# Mutating a nanobody against a mycobacterial DUF1842 protein

The target is a DUF1842 domain-containing protein from Mycobacterium.

Target sequence: MAELDYAFLAEYAQITDGNLTVVNASFIHVKVPVPTVFQLAIAGRVRAPADAGEVRVDIQFNGPDENAPTVKFQMNLNTEGHPVYDNKVGILFAVRAGVFIATHGLYVATIDVDGKKARTLAFEALPL

Starting nanobody, numbered sequentially along the chain: EVQLVESGGGLVQAGGSLRLSCVASGIPIENLWLAWYRQPPGNERDWVATIYLESKYYADSVKGRFTVSRDNAKNTLYLQMNSLEPEDTATYYCWDFLRKIWGQGTLVTVSS

The structures and binding effects described here are all inferred by computation, not observed in experiments.

Trial 1. The mutation Y57W replaces a CDR2 tyrosine that rests against the target's P69 and F100. The variant ranks higher than the starting design and becomes the parent sequence. Tryptophan keeps those contacts and also reaches the target's V71, so its larger ring probably covers more of this nonpolar patch.

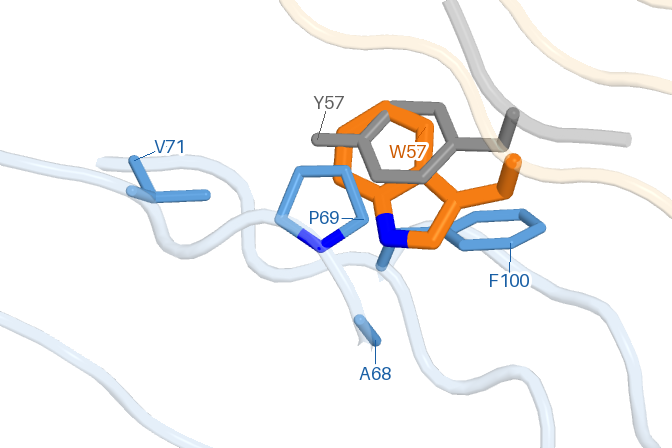
Y57W beside target residues A68, P69, V71 and F100, with the old side chain in gray, the new one in orange and the target in blue. These views use one predicted model apiece and draw its polar contacts as dashes; only those that persist from model to model count as bonds in the text.

Trial 2. L32A and W33Y change neighboring CDR1 residues. L32 has no lasting contact with the target, while W33 lies against its V37, G98 and F100. The pair ranks higher, and both mutations join the parent sequence. A32 stays off the target, whereas Y33 preserves the packing and adds a hydrogen bond to the backbone of G98. That bond is a plausible source of the gain, but this trial cannot separate the two mutations.

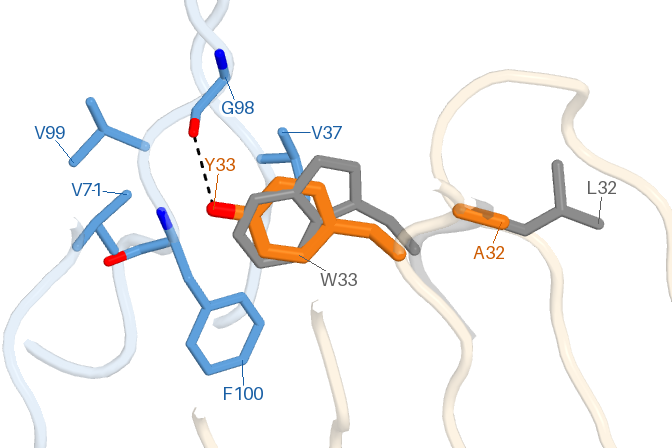
W33Y and L32A, with target residues V37, V71, G98, V99 and F100.

Trial 3. S55N alters a CDR2 serine that touches the target's P69 and hydrogen-bonds to the backbone of its T70. This design ranks higher, so N55 is carried forward. Asparagine still touches P69 but lacks the hydrogen bond, and the contacts do not explain the improvement.

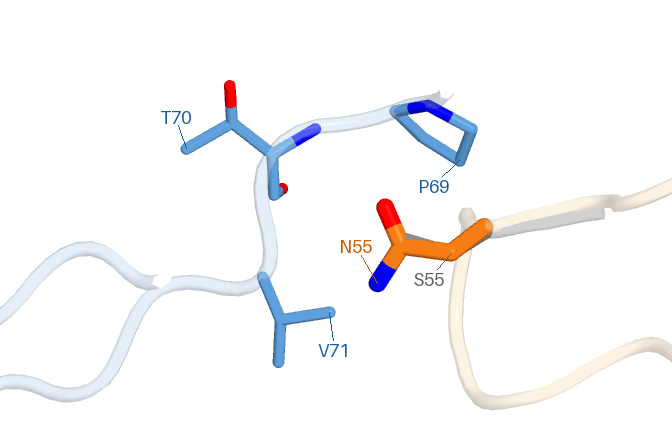
S55N near target residues P69, T70 and V71.

Trial 4. Y33N and Y52D exchange two tyrosines for small polar residues. Y33 contacts the target's V37, G98 and F100, while Y52, in CDR2, only grazes its V71 and F73. The variant ranks far lower than the parent sequence and is dropped. No reliable binding pose emerges. Losing the ring at 33 and placing a charge near nonpolar residues could each be costly, but their effects are confounded.

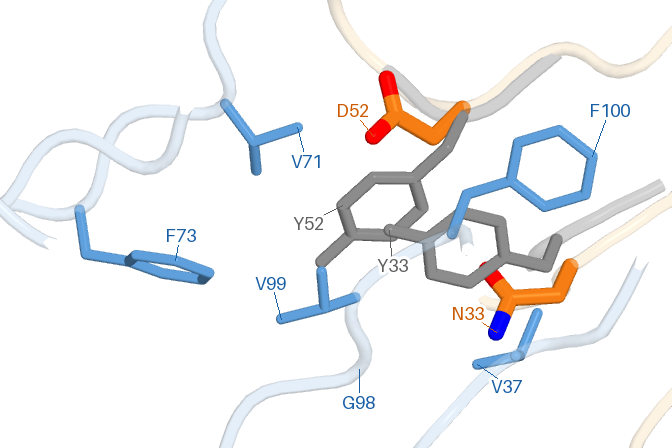
Y33N and Y52D overlaid on the earlier design's pose, with target residues V37, V71, F73, G98, V99 and F100.

Trial 5. Y52I puts a branched aliphatic residue in place of the tyrosine that brushes the target's V71 and F73. It ranks far lower and is not kept. I52 now meets the target's F100, while the binder's Y33 loses F100, W57 trades V71 for T70, and F97 loses P35. The binder's N55 gains a hydrogen bond to the backbone of P69. Isoleucine seems to unsettle the surrounding aromatic residues, at a cost the new contacts do not repay.

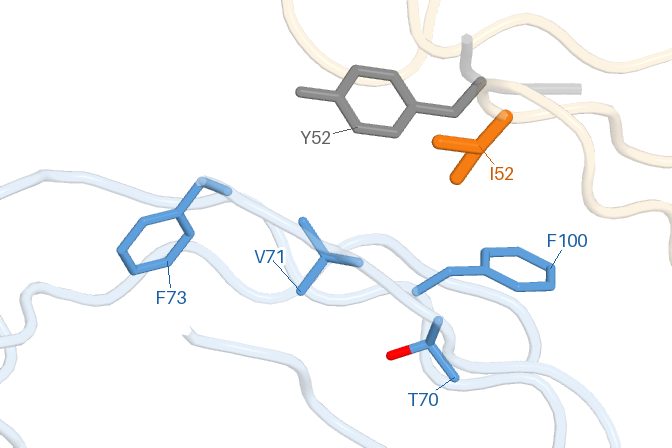
Y52I with target residues T70, V71, F73 and F100.

Trial 6. L98M changes a CDR3 leucine that sits against the target's V37 and Q39. The ranking is essentially unchanged, and the parent sequence keeps leucine. Methionine touches the same residues, as might be expected of a similarly sized hydrophobic side chain.

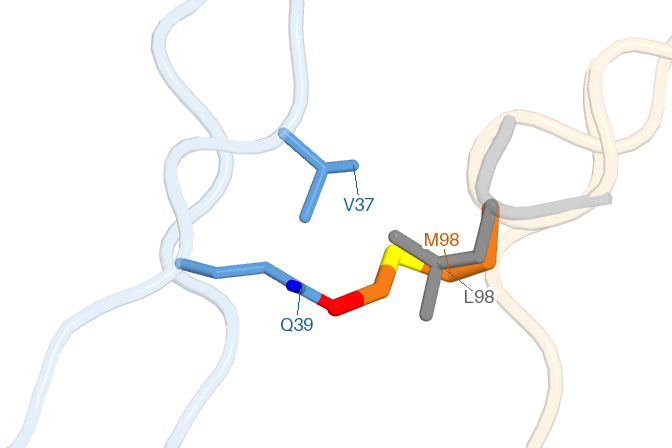
L98M beside target residues V37 and Q39.

Trial 7. P28T replaces a CDR1 proline that makes no persistent contact with the target. The variant ranks about level with the parent sequence and is set aside. Threonine also stays clear of the target, and any added loop flexibility appears to matter little.

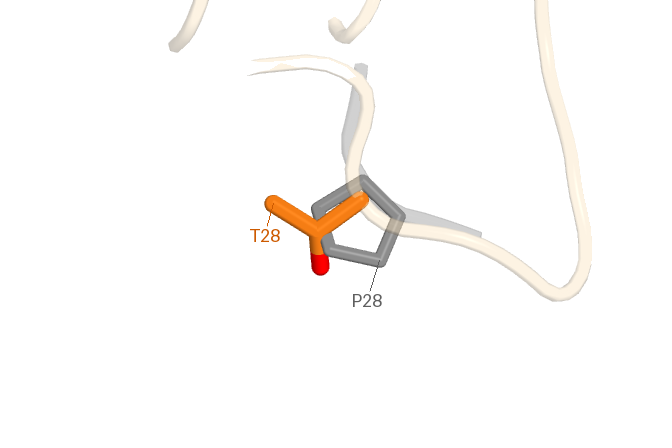
P28T, with no target residue near enough to be drawn.

Trial 8. P28T and L98M are combined, changing the proline away from the interface and the leucine on the target's V37 and Q39. Together they rank about the same as the parent sequence, which stands. T28 makes no steady contact and M98 keeps leucine's partners, so these individually neutral mutations show no sign of cooperating.

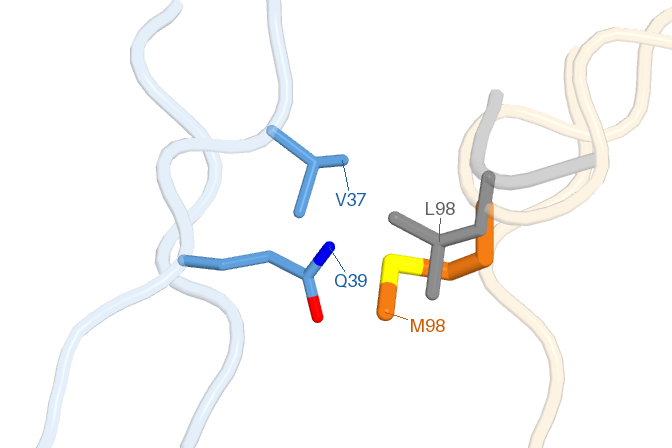
L98M in the double mutant, with target residues V37 and Q39.

Trial 9. Y52H substitutes a smaller ring for the tyrosine at the edge of the target's V71 and F73. The ranking holds steady, and Y52 is retained. Histidine has no consistent target contact, which suggests that tyrosine's light touch is dispensable. Compared with isoleucine, a flat ring may simply fit better among the neighboring binder residues.

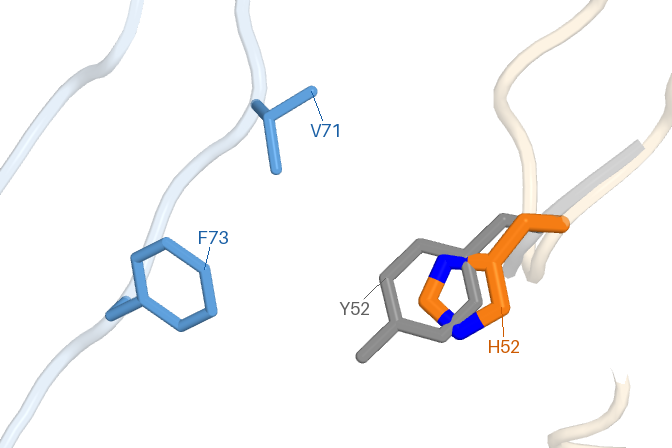
Y52H near target residues V71 and F73.

Trial 10. Y33K replaces the tyrosine that lies on the target's V37, G98 and F100 and bonds to the G98 backbone. The design ranks far lower and is discarded. The prediction finds no dependable pose for it. Lysine can donate hydrogen bonds, but its flexible, charged side chain is probably a poor substitute for a ring on this nonpolar surface.

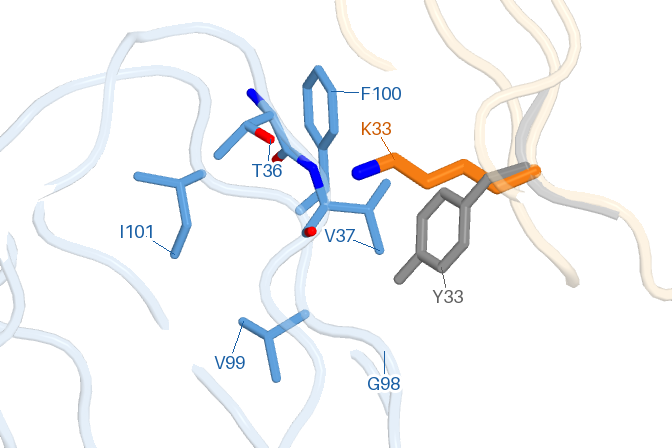
Y33K overlaid on the earlier design's pose, with target residues T36, V37, G98, V99, F100 and I101.

Trial 11. T50L enlarges a CDR2 threonine that contacts the target's F100. Against the parent sequence it ranks far lower, so threonine stays. With no trustworthy pose, the new contacts cannot be read. The binder's Y33, W47, W57 and F97 also gather around F100, and there may be no room among them for leucine.

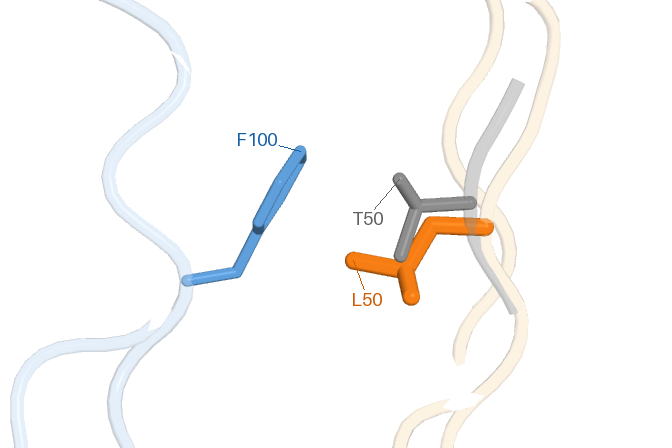
T50L beside target residue F100.

Trial 12. P28T is paired with E30D, at CDR1 positions where neither original residue holds a contact with the target. The ranking barely moves, and neither mutation is adopted. T28 and D30 also stay off the target, suggesting that this stretch of the loop contributes little directly.

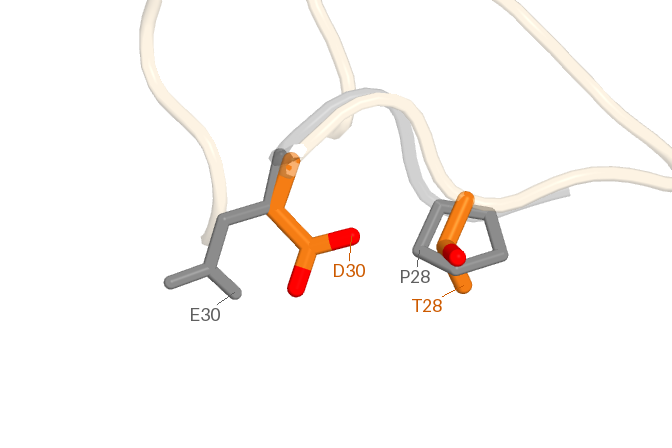
P28T and E30D, with no target residue close enough to show.

Trial 13. L98N puts a polar amide in place of the leucine on the target's V37 and Q39. The variant ranks on a par with the parent sequence and is not taken forward. Asparagine makes no steady target contact, and the binder's F97 loses touch with the target's P35. Leucine's packing therefore seems to add little to predicted binding.

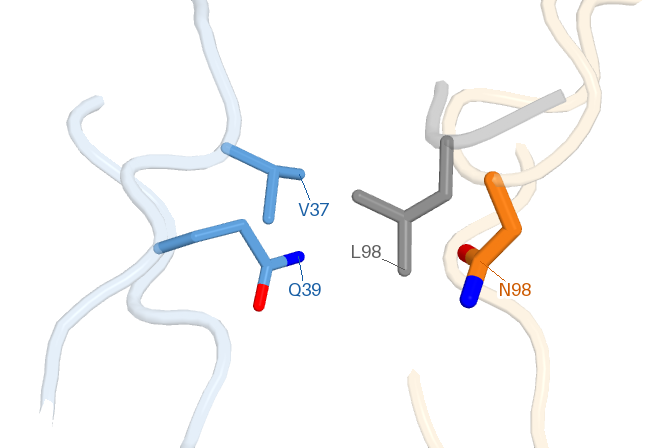
L98N with target residues V37 and Q39.

Trial 14. Y52W and N55I change two CDR2 residues, the tyrosine that skims the target's V71 and F73 and the asparagine on its P69. This combination ranks far lower, leaving the parent sequence in place. Neither new residue holds a target contact, and the binder's Y33 loses F100 while W57 loses V71. Those same losses accompany Y52I, hinting at a similar disturbance, though either mutation could be responsible.

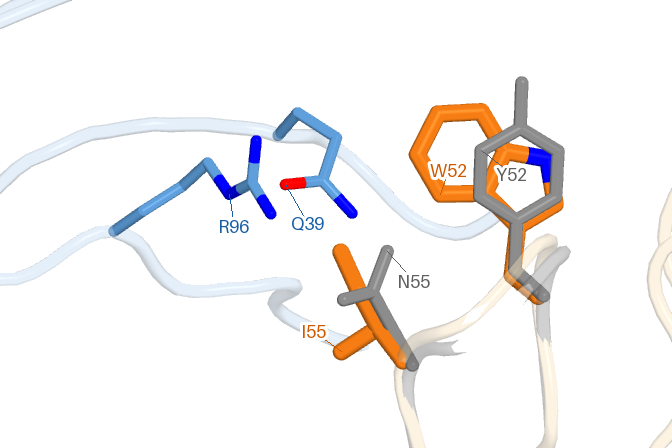
N55I and Y52W, with the old binder overlaid on the new pose and target residues Q39 and R96 drawn.

Trial 15. F97M replaces a CDR3 phenylalanine that spans the target's P35, T36, V37 and F100. The variant ranks lower, and phenylalanine remains. Methionine keeps all of these partners except P35. Because that contact also disappears in trial 13 without a penalty, the likelier cause is the loss of a broad, rigid ring against the others.

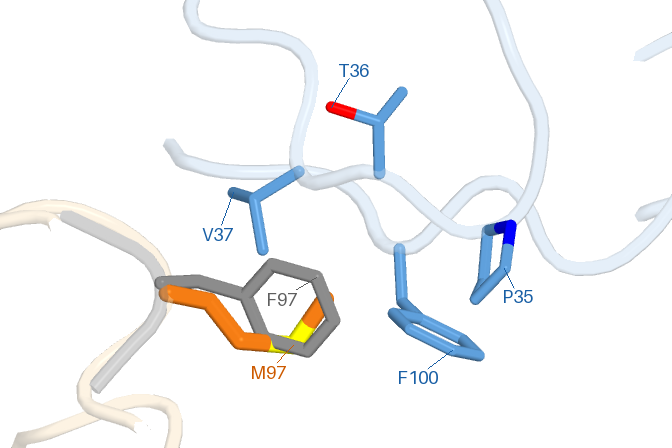
F97M with target residues P35, T36, V37 and F100.

Trial 16. Y33F removes the hydroxyl from the tyrosine that touches the target's V37, G98 and F100 and hydrogen-bonds to the G98 backbone. The result ranks far lower and is not adopted. F33 keeps the packing but loses the bond, and a new hydrogen bond from the binder's N55 to the target's T70 backbone does not compensate. This is the clearest evidence that the hydroxyl matters to predicted binding.

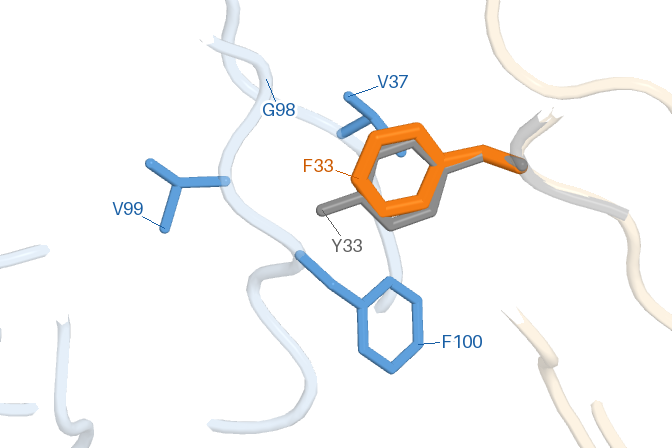
Y33F with target residues V37, G98, V99 and F100.

The best design is the parent sequence reached in trial 3, carrying L32A, W33Y, S55N and Y57W. It ranks far higher than the starting nanobody, and its interface is predicted with confidence.

Final sequence: EVQLVESGGGLVQAGGSLRLSCVASGIPIENAYLAWYRQPPGNERDWVATIYLENKWYADSVKGRFTVSRDNAKNTLYLQMNSLEPEDTATYYCWDFLRKIWGQGTLVTVSS

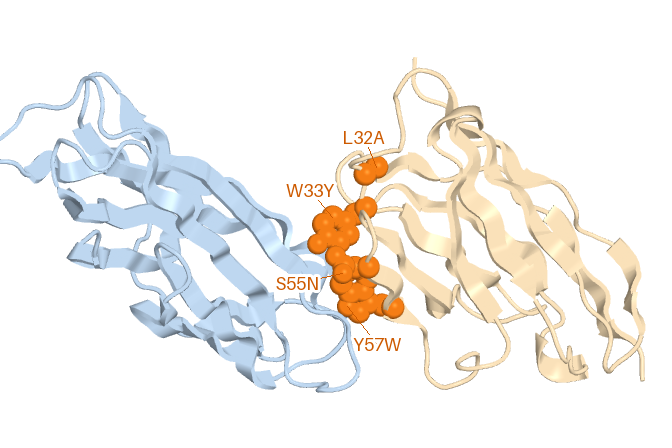
The whole final complex, with the target in pale blue, the binder in pale orange and the side chains that differ from the start as orange spheres.

For this target, the predictions favor a largely aromatic binder surface around the target's F100 and the nearby P35, V37, P69 and V71. On the binder, they favor tyrosine at 33, combining ring packing with a hydrogen bond to the target's G98 backbone, along with tryptophan at 57, phenylalanine at 97 and a compact threonine at 50. Asparagine is preferred to serine at 55, for unclear reasons, and position 52 accepts tyrosine or histidine. The binder's framework also takes part, with W47 against the target's P35 and F100 and K63 in a salt bridge with its D65, although neither is tested by mutation.

Binder positions 28, 30 and 98 tolerate the substitutions tried. The predictions argue against removing the hydroxyl or ring at 33, crowding position 50, placing isoleucine at 52 or giving up the ring at 97. They also disfavor new contacts that come at the expense of the aromatic packing around the target's F100 and V71.